# Designing a nanobody against the Clp protease proteolytic subunit

The target is the bacterial ATP-dependent Clp protease proteolytic subunit.

Target sequence: MSYVPIVIEPTSRGERAYDIYSRLLKERIIFVCSTVEDHMANLIVAQLLFLEAENPKKDIYIYINSPEEL

Starting nanobody, numbered sequentially: QVQLVESGGGLVQAGGSLKVSCAASGRTLSRSIRAWFRQAPGKEREFVSGIFFDGTTFYADSVKGRFTISRDNTKNTVSLQMDSLKPEDTAVYYCAAWVLDPVGEGLYKVRTYWGQGTQVTVSS

The predicted pose of the binder on its target:
Amino acid sequence: MSYVPIVIEPTSRGERAYDIYSRLLKERIIFVCSTVEDHMANLIVAQLLFLEAENPKKDIYIYINSPEEL
Amino acid sequence: QVQLVESGGGLVQAGGSLKVSCAASGRTLSRSIRAWFRQAPGKEREFVSGIFFDGTTFYADSVKGRFTISRDNTKNTVSLQMDSLKPEDTAVYYCAAWVLDPVGEGLYKVRTYWGQGTQVTVSS
């Protein structure tokens, strides 16, 4: 099962481990490890829009590590 | 070098239909995400519909059941069929493409392209 990437709100209050996908998103990397969910494409577009709005001049990368065709 | 050109906009009566198209010039965009956005005066640009490189389509709730996105890879074109149009659909419609260029094993640099927009006006 793939996680839904989130924009991280790290706190000193001891939030648990970061979701690795959320941590990669902070580095402008969208990580795709599964294509089984119907809304994956929508989530990828949402991440693209978020990253573009955050900094339109910085590069965006996507990593696709799917055991099945997308 | 890729250019996106929208066409098909115009004036239509409420309840009517209109089809807008977006042609990509230059290279083939086979591994790309294509999408439509719209922007009404005084509002932020909002997502309308998209189509993923595997053919999966997705829609904003406000247009589901009324709009249909399709892609013709032989013409490098994406189209949006808009039925049951409402005055609230009045906006400039923009197409977008996110093209995935390989830079390593499984890693792609995303290149973003936007069209210039085509006006859709829905009269009461």

All structures and binding outcomes here are computer predictions, not measurements.

## The CDR loops and the target's nonpolar face

Q: Round 1 makes two replacements in the binder, I33D in CDR1 and T112V in CDR3. What happens?

A: Predicted affinity falls sharply, so the starting design remains the template, the best so far and the basis for the next round. I33 originally grazes target I44, V45 and L48, while T112 rests against target E52. The variant cannot be placed reliably on the target. A charge beside that nonpolar patch is a plausible cause, but T112V may contribute.

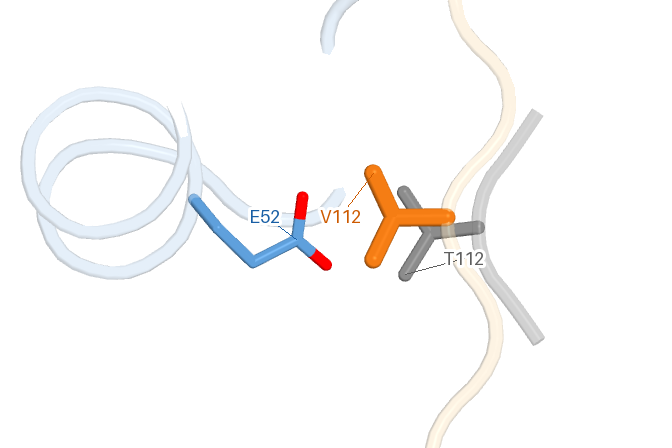
T112V beside target E52, with the old side chain gray, the new one orange and the target blue. Dashes in these pictures mark polar contacts in a single prediction; the discussion ignores those that don't recur across predictions.

Q: What follows from R31N in CDR1 and F58V in CDR2 in round 2?

A: Predicted binding is stronger, and both replacements enter the template. Binder position 31 stays peripheral. V58 keeps target A41 and N42 but gives up V45, which binder F47 and F52 now reach. The smaller side chain may let its neighbours settle against the target helix.

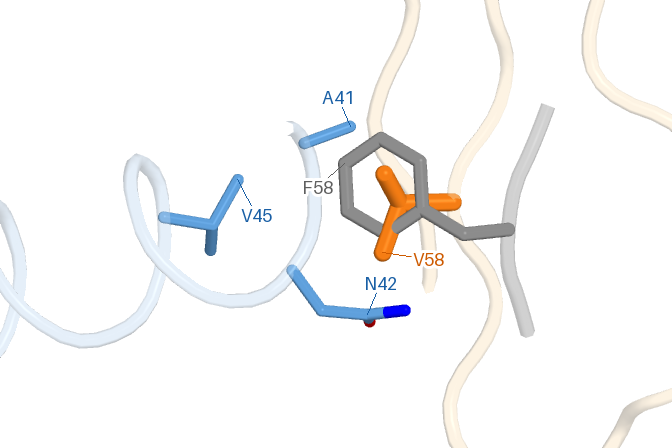
F58V with target A41, N42 and V45.

Q: How do F53W in CDR2 and L100F in CDR3 fare in round 3?

A: The pair is expected to enhance affinity and is carried forward. W53 retains target I64 and L70 and adds V36. F100 extends from target I62 to I64 and L70. Larger aromatic surfaces may cover this nonpolar patch more fully, though neither replacement can be credited alone.

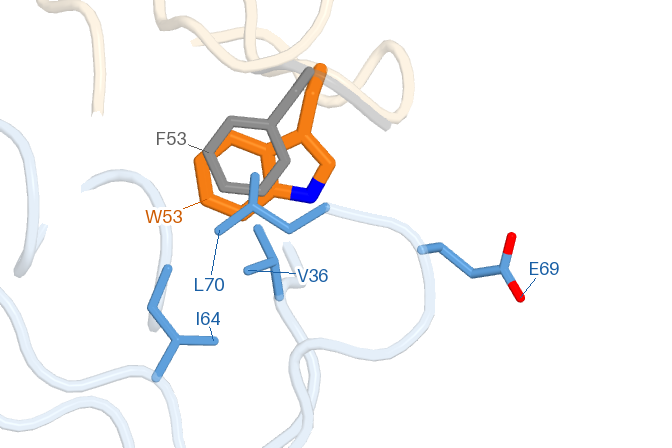
F53W with target V36, I64, E69 and L70.

Q: Round 4 combines F52L, D54N and T56V, all in CDR2. What is the effect?

A: Predicted affinity rises, and the template takes all three. L52 keeps only target A41, giving up V36, I44 and V45. Where D54 merely brushes target V36, N54 hydrogen-bonds to its backbone. V56 keeps target E37 and trades V36 for A41. Exchanging a negative charge for a hydrogen-bond donor near the acidic E37 may help.

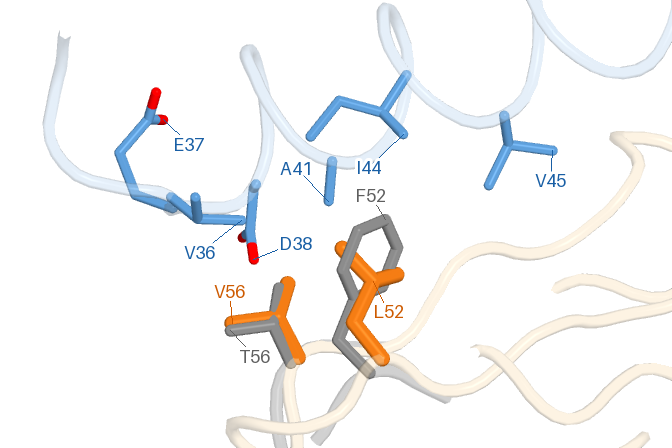
F52L and T56V with target V36, E37, D38, A41, I44 and V45.

## The target's strand edge and neighbouring helix

Q: What do N31M in CDR1 and L107W in CDR3 do in round 5?

A: Predicted binding is essentially unchanged, and the round 4 template stays. M31 remains peripheral. L107 lies against target Y63, whereas W107 also reaches I29, F31 and I62. Binder W98 gains target V45, but other CDR3 contacts with target L70 and Y61 disappear, perhaps offsetting the additions.

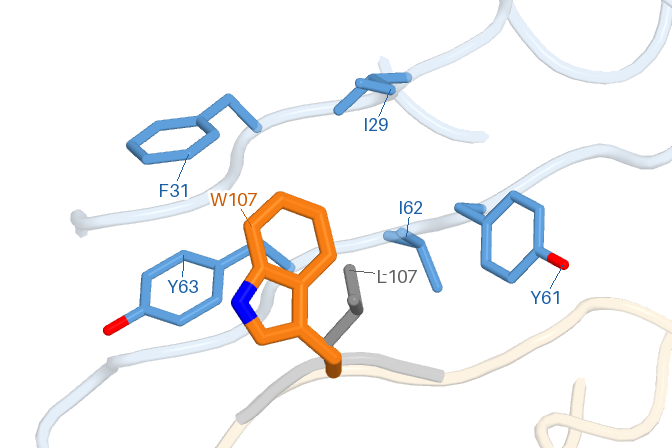
L107W with target I29, F31, Y61, I62 and Y63.

Q: Round 6 pairs V58Y in CDR2 with K109N in CDR3. How does the design respond?

A: Predicted binding is weaker, so neither is kept. Y58 meets the same target residues as valine, but binder F47 loses target V45 and L49, and binder V56 loses A41, suggesting crowding. N109 gives up lysine's salt bridge to target D59 and hydrogen-bonds to the I60 backbone instead. Either change could be responsible.

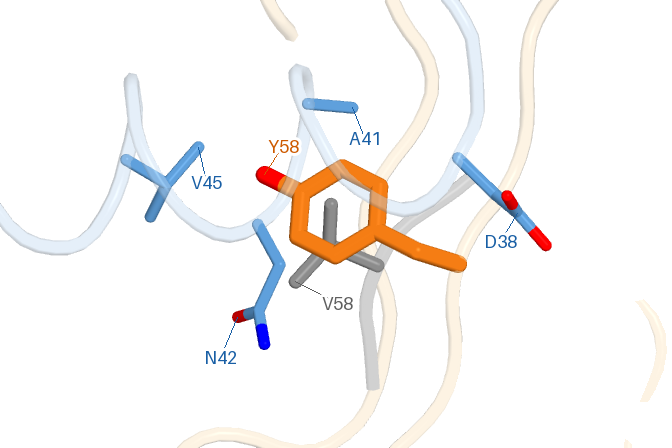
V58Y with target D38, A41, N42 and V45.

Q: What comes of N54D and V56F in CDR2 in round 7?

A: They are expected to reduce affinity greatly and are discarded. D54 loses the hydrogen bond to the target's V36 backbone. F56 leaves target A41 and lies across V36, E37 and D38. A negative charge and a bulky ring may both sit poorly beside this acidic stretch.

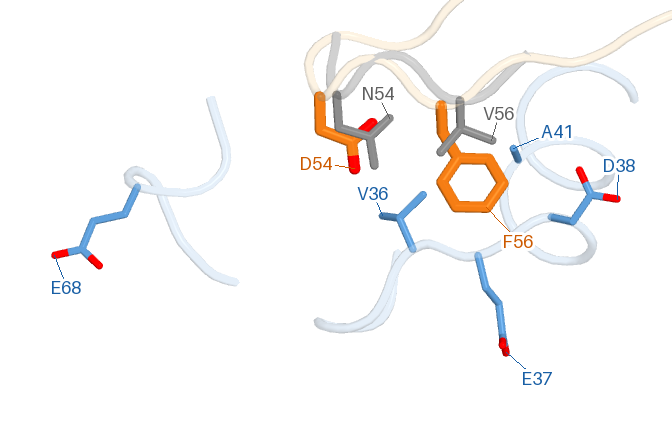
V56F and N54D with target V36, E37, D38, A41 and E68.

Q: Round 8 brings I33L in CDR1 together with L107A and V110N in CDR3. What results?

A: The predicted effect is strongly negative, and the template stands. L33 gains target V45, but A107 only skims Y63. N110 preserves the backbone hydrogen bond to target I60 while losing its packing against Y61 and I62, and binder F100 loses target I64. Thinner nonpolar cover over the strand probably contributes.

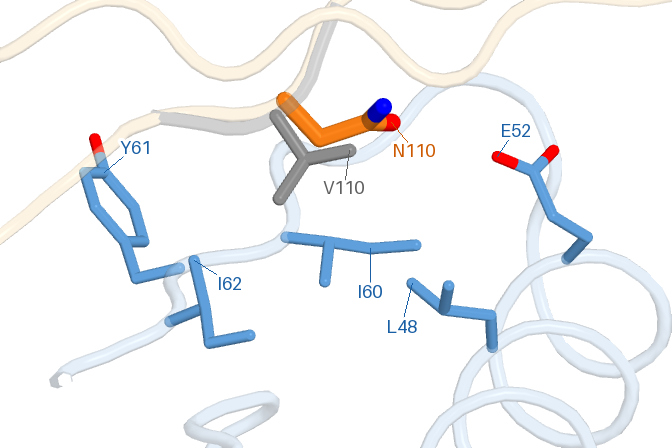
V110N with target L48, E52, I60, Y61 and I62.

Q: What happens when round 9 restores two starting CDR2 residues with V56T and V58F?

A: Predicted affinity falls, so both valines stay. The more polar T56 loses target A41. F58 contacts the same helix residues as valine, yet binder F47 loses target V45 and L49, as in round 6. A ring at position 58 may hold this framework neighbour off the helix.

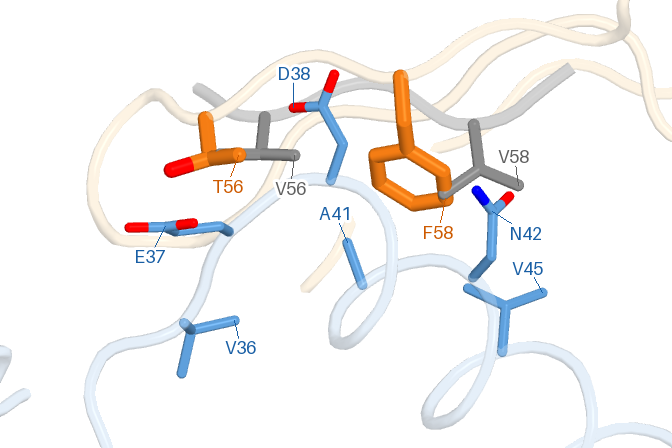
V58F and V56T with target V36, E37, D38, A41, N42 and V45.

## The binder's aromatic residues and their surroundings

Q: How does round 10 turn out, with L52Q in CDR2 and V103N and Y108F in CDR3?

A: Predicted binding is much weaker, and none is adopted. Q52 still meets target A41, and F108 keeps tyrosine's contacts, but N103 largely withdraws from target Y61. Binder W53 and N54 lose their packing and hydrogen bond, respectively, with target V36. The amides introduced at nonpolar positions seem likelier causes than the missing hydroxyl.

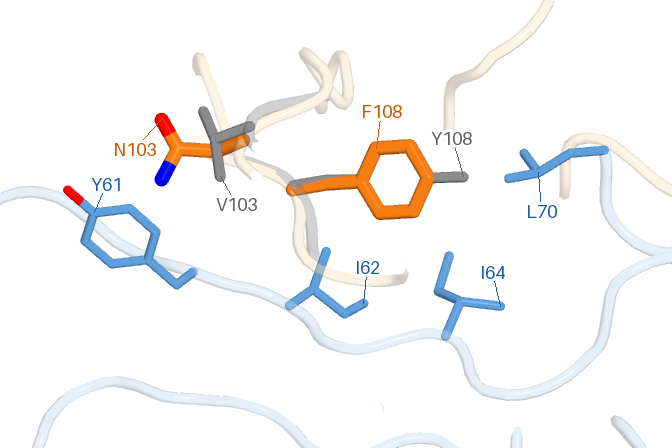
Y108F and V103N with target Y61, I62, I64 and L70.

Q: Round 11 introduces W53L in CDR2 and W98V and F100Y in CDR3. What is the outcome?

A: Predicted affinity falls steeply, leaving the template as it is. In the template, W53 and F100 share target I64 and L70, while W98 covers target L48 and L49. No dependable bound arrangement emerges for the variant. Shrinking both tryptophans and adding a hydroxyl may undermine the nonpolar packing.

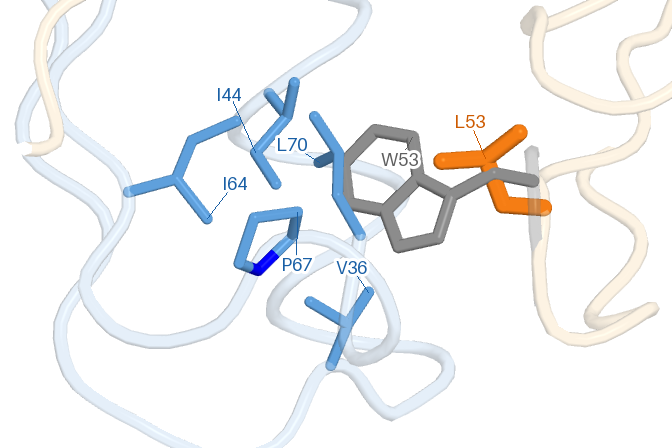
W53L with target V36, I44, I64, P67 and L70.

Q: What do the CDR2 reversions W53F and V58F do in round 12?

A: Predicted binding is reduced, and both are set aside. F53 keeps target L70 but loses V36 and I64. F58 retains valine's partners, while binder F47 again loses target L49 and binder N54 loses its hydrogen bond. This fits crowding at position 58, although the smaller ring at 53 could also matter.

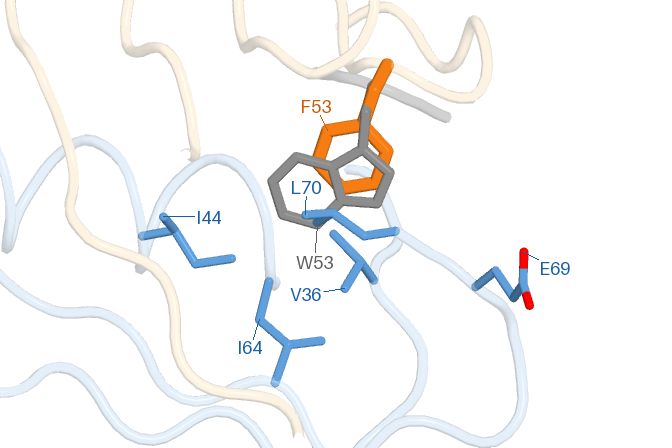
W53F with target V36, I44, I64, E69 and L70.

Q: Round 13 tries L52F in CDR2 with V103F and L107Y in CDR3. How do they compare with the template?

A: The predicted effect is about neutral, so the template holds. F52 adds target V36, I44 and V45 to A41, while F103 and Y107 stay on target Y61 and Y63, respectively. Binder V56 loses target A41, and binder V110 loses Y61. The rings appear to fit without a net benefit.

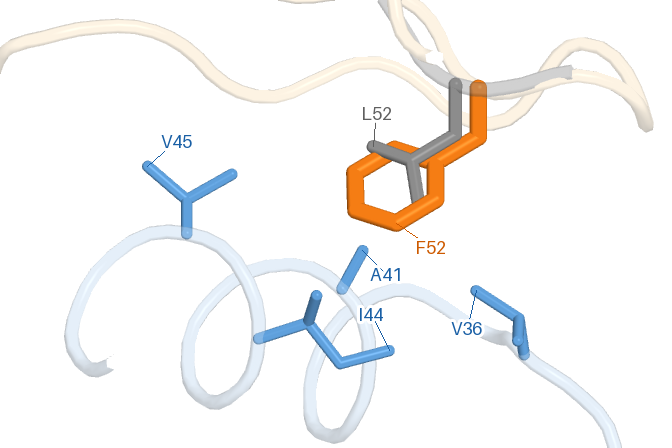
L52F with target V36, A41, I44 and V45.

Q: What about W53F in CDR2 with K109L in CDR3, in round 14?

A: Predicted affinity stays about level, and the template is retained. F53 keeps target V36 and L70 and exchanges I64 for E69. L109 still lies against target D59 and Y61, without the salt bridge. Both the tryptophan and the charge seem dispensable here, which points toward position 58 in rounds 6 and 12.

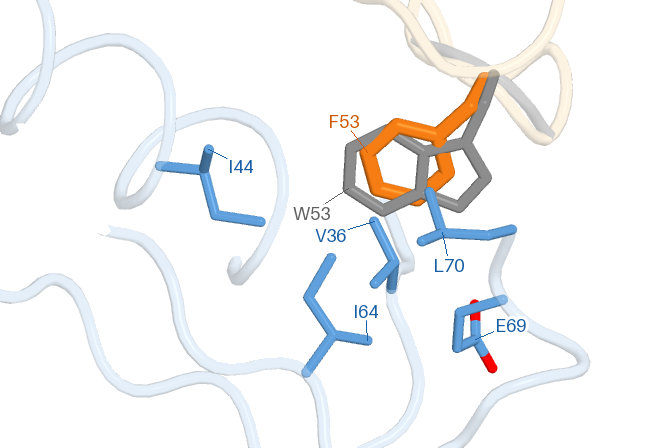
W53F beside target V36, I44, I64, E69 and L70.

Q: Round 15 makes I33M in CDR1 and Y108W in CDR3. What follows?

A: The predicted effect is negative, and neither goes forward. M33 packs more closely against target I44 and L48, and W108 preserves tyrosine's contacts. However, binder F47, W53 and V56 lose target L49, V36 and A41, respectively. The longer or bulkier side chains may shift how the binder sits.

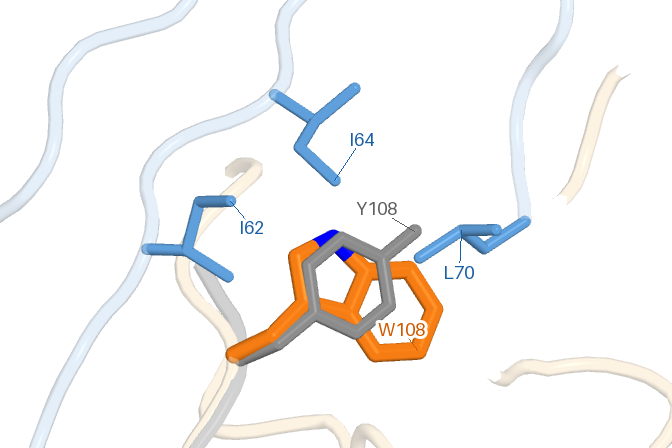
Y108W with target I62, I64 and L70.

## CDR3 along the strand and CDR2 at the helix

Q: How do F100L and E105P in CDR3 fare in round 16?

A: Predicted binding hardly moves, and the template stays. L100 keeps target I62 but loses I64 and L70, while proline, like glutamate, only brushes target Y63. The contacts do not explain why the lost packing is tolerated.

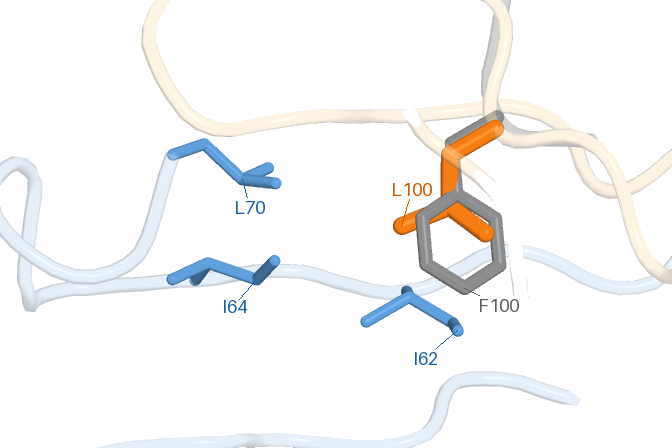
F100L with target I62, I64 and L70.

Q: Round 17 combines L52M in CDR2 with L107V in CDR3. What is the effect?

A: Affinity is expected to remain similar, so neither is taken up. M52 reaches beyond target A41 to V36 and I44, and V107 maintains the contact with target Y63. Both binder positions appear to accept varied nonpolar shapes.

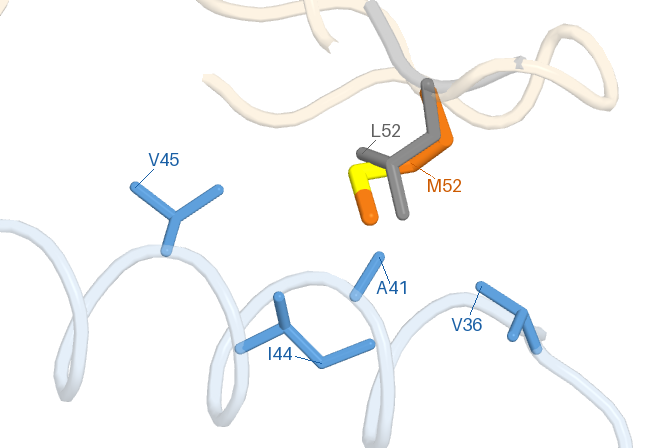
L52M with target V36, A41, I44 and V45.

Q: What comes of E105Q and L107F in CDR3 in round 18?

A: Predicted binding is effectively unchanged, and the template is kept. Q105 stays at the fringe of target Y63, and F107 rests on that residue as leucine does. Neither the charge at 105 nor a ring at 107 seems to matter much.

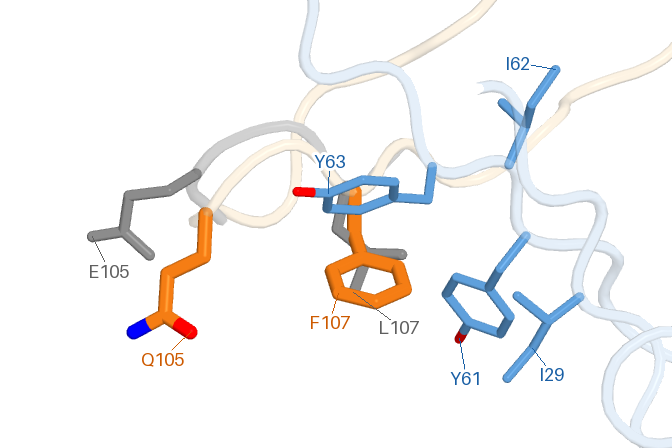
L107F and E105Q with target I29, Y61, I62 and Y63.

## The whole interface

The best design overall is the round 4 template, carrying R31N, F52L, F53W, D54N, T56V, F58V and L100F. Its predicted binding is far stronger than that of the starting design, and its interface is modelled with confidence.

Final sequence: QVQLVESGGGLVQAGGSLKVSCAASGRTLSNSIRAWFRQAPGKEREFVSGILWNGVTVYADSVKGRFTISRDNTKNTVSLQMDSLKPEDTAVYYCAAWVFDPVGEGLYKVRTYWGQGTQVTVSS

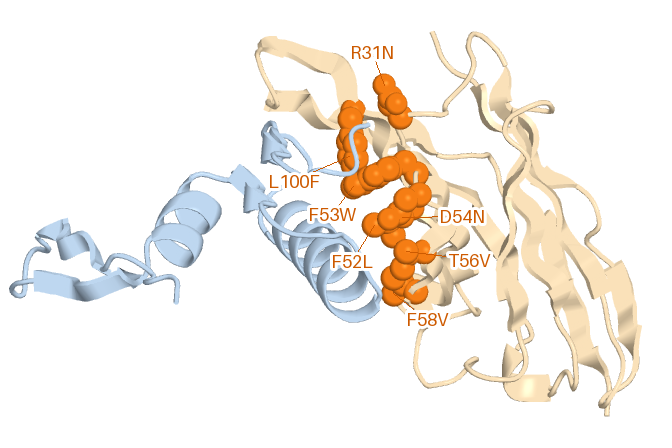
The final complex, with the target pale blue, the binder pale orange and side chains that differ from the start as orange spheres.

The predictions favor a binder that pairs with the target's strand and covers the adjoining nonpolar surface. Binder G106, Y108 and V110 form backbone hydrogen bonds with target I64, I62 and I60, respectively. Aromatic binder residues F37, F47 and W98 cover the helix around target V45, L48 and L49. Binder W53 and F100 cover target I64 and L70, although F53 and L100 are each tolerated in some combinations.

In CDR2, the favored pattern is a neutral hydrogen-bond donor at 54 and compact valines at 56 and 58. Binder positions 52 and 107 accept various medium or large hydrophobic side chains, and 105 and 109 appear not to need a charge.

The predictions disfavor rings at binder positions 56 and 58, aspartate at 33 or 54, amides at 52, 103 and 110, extra bulk at 108, and shrinking the tryptophans at 53 and 98 together. Each of these cautions is an inference from replacements made in combination.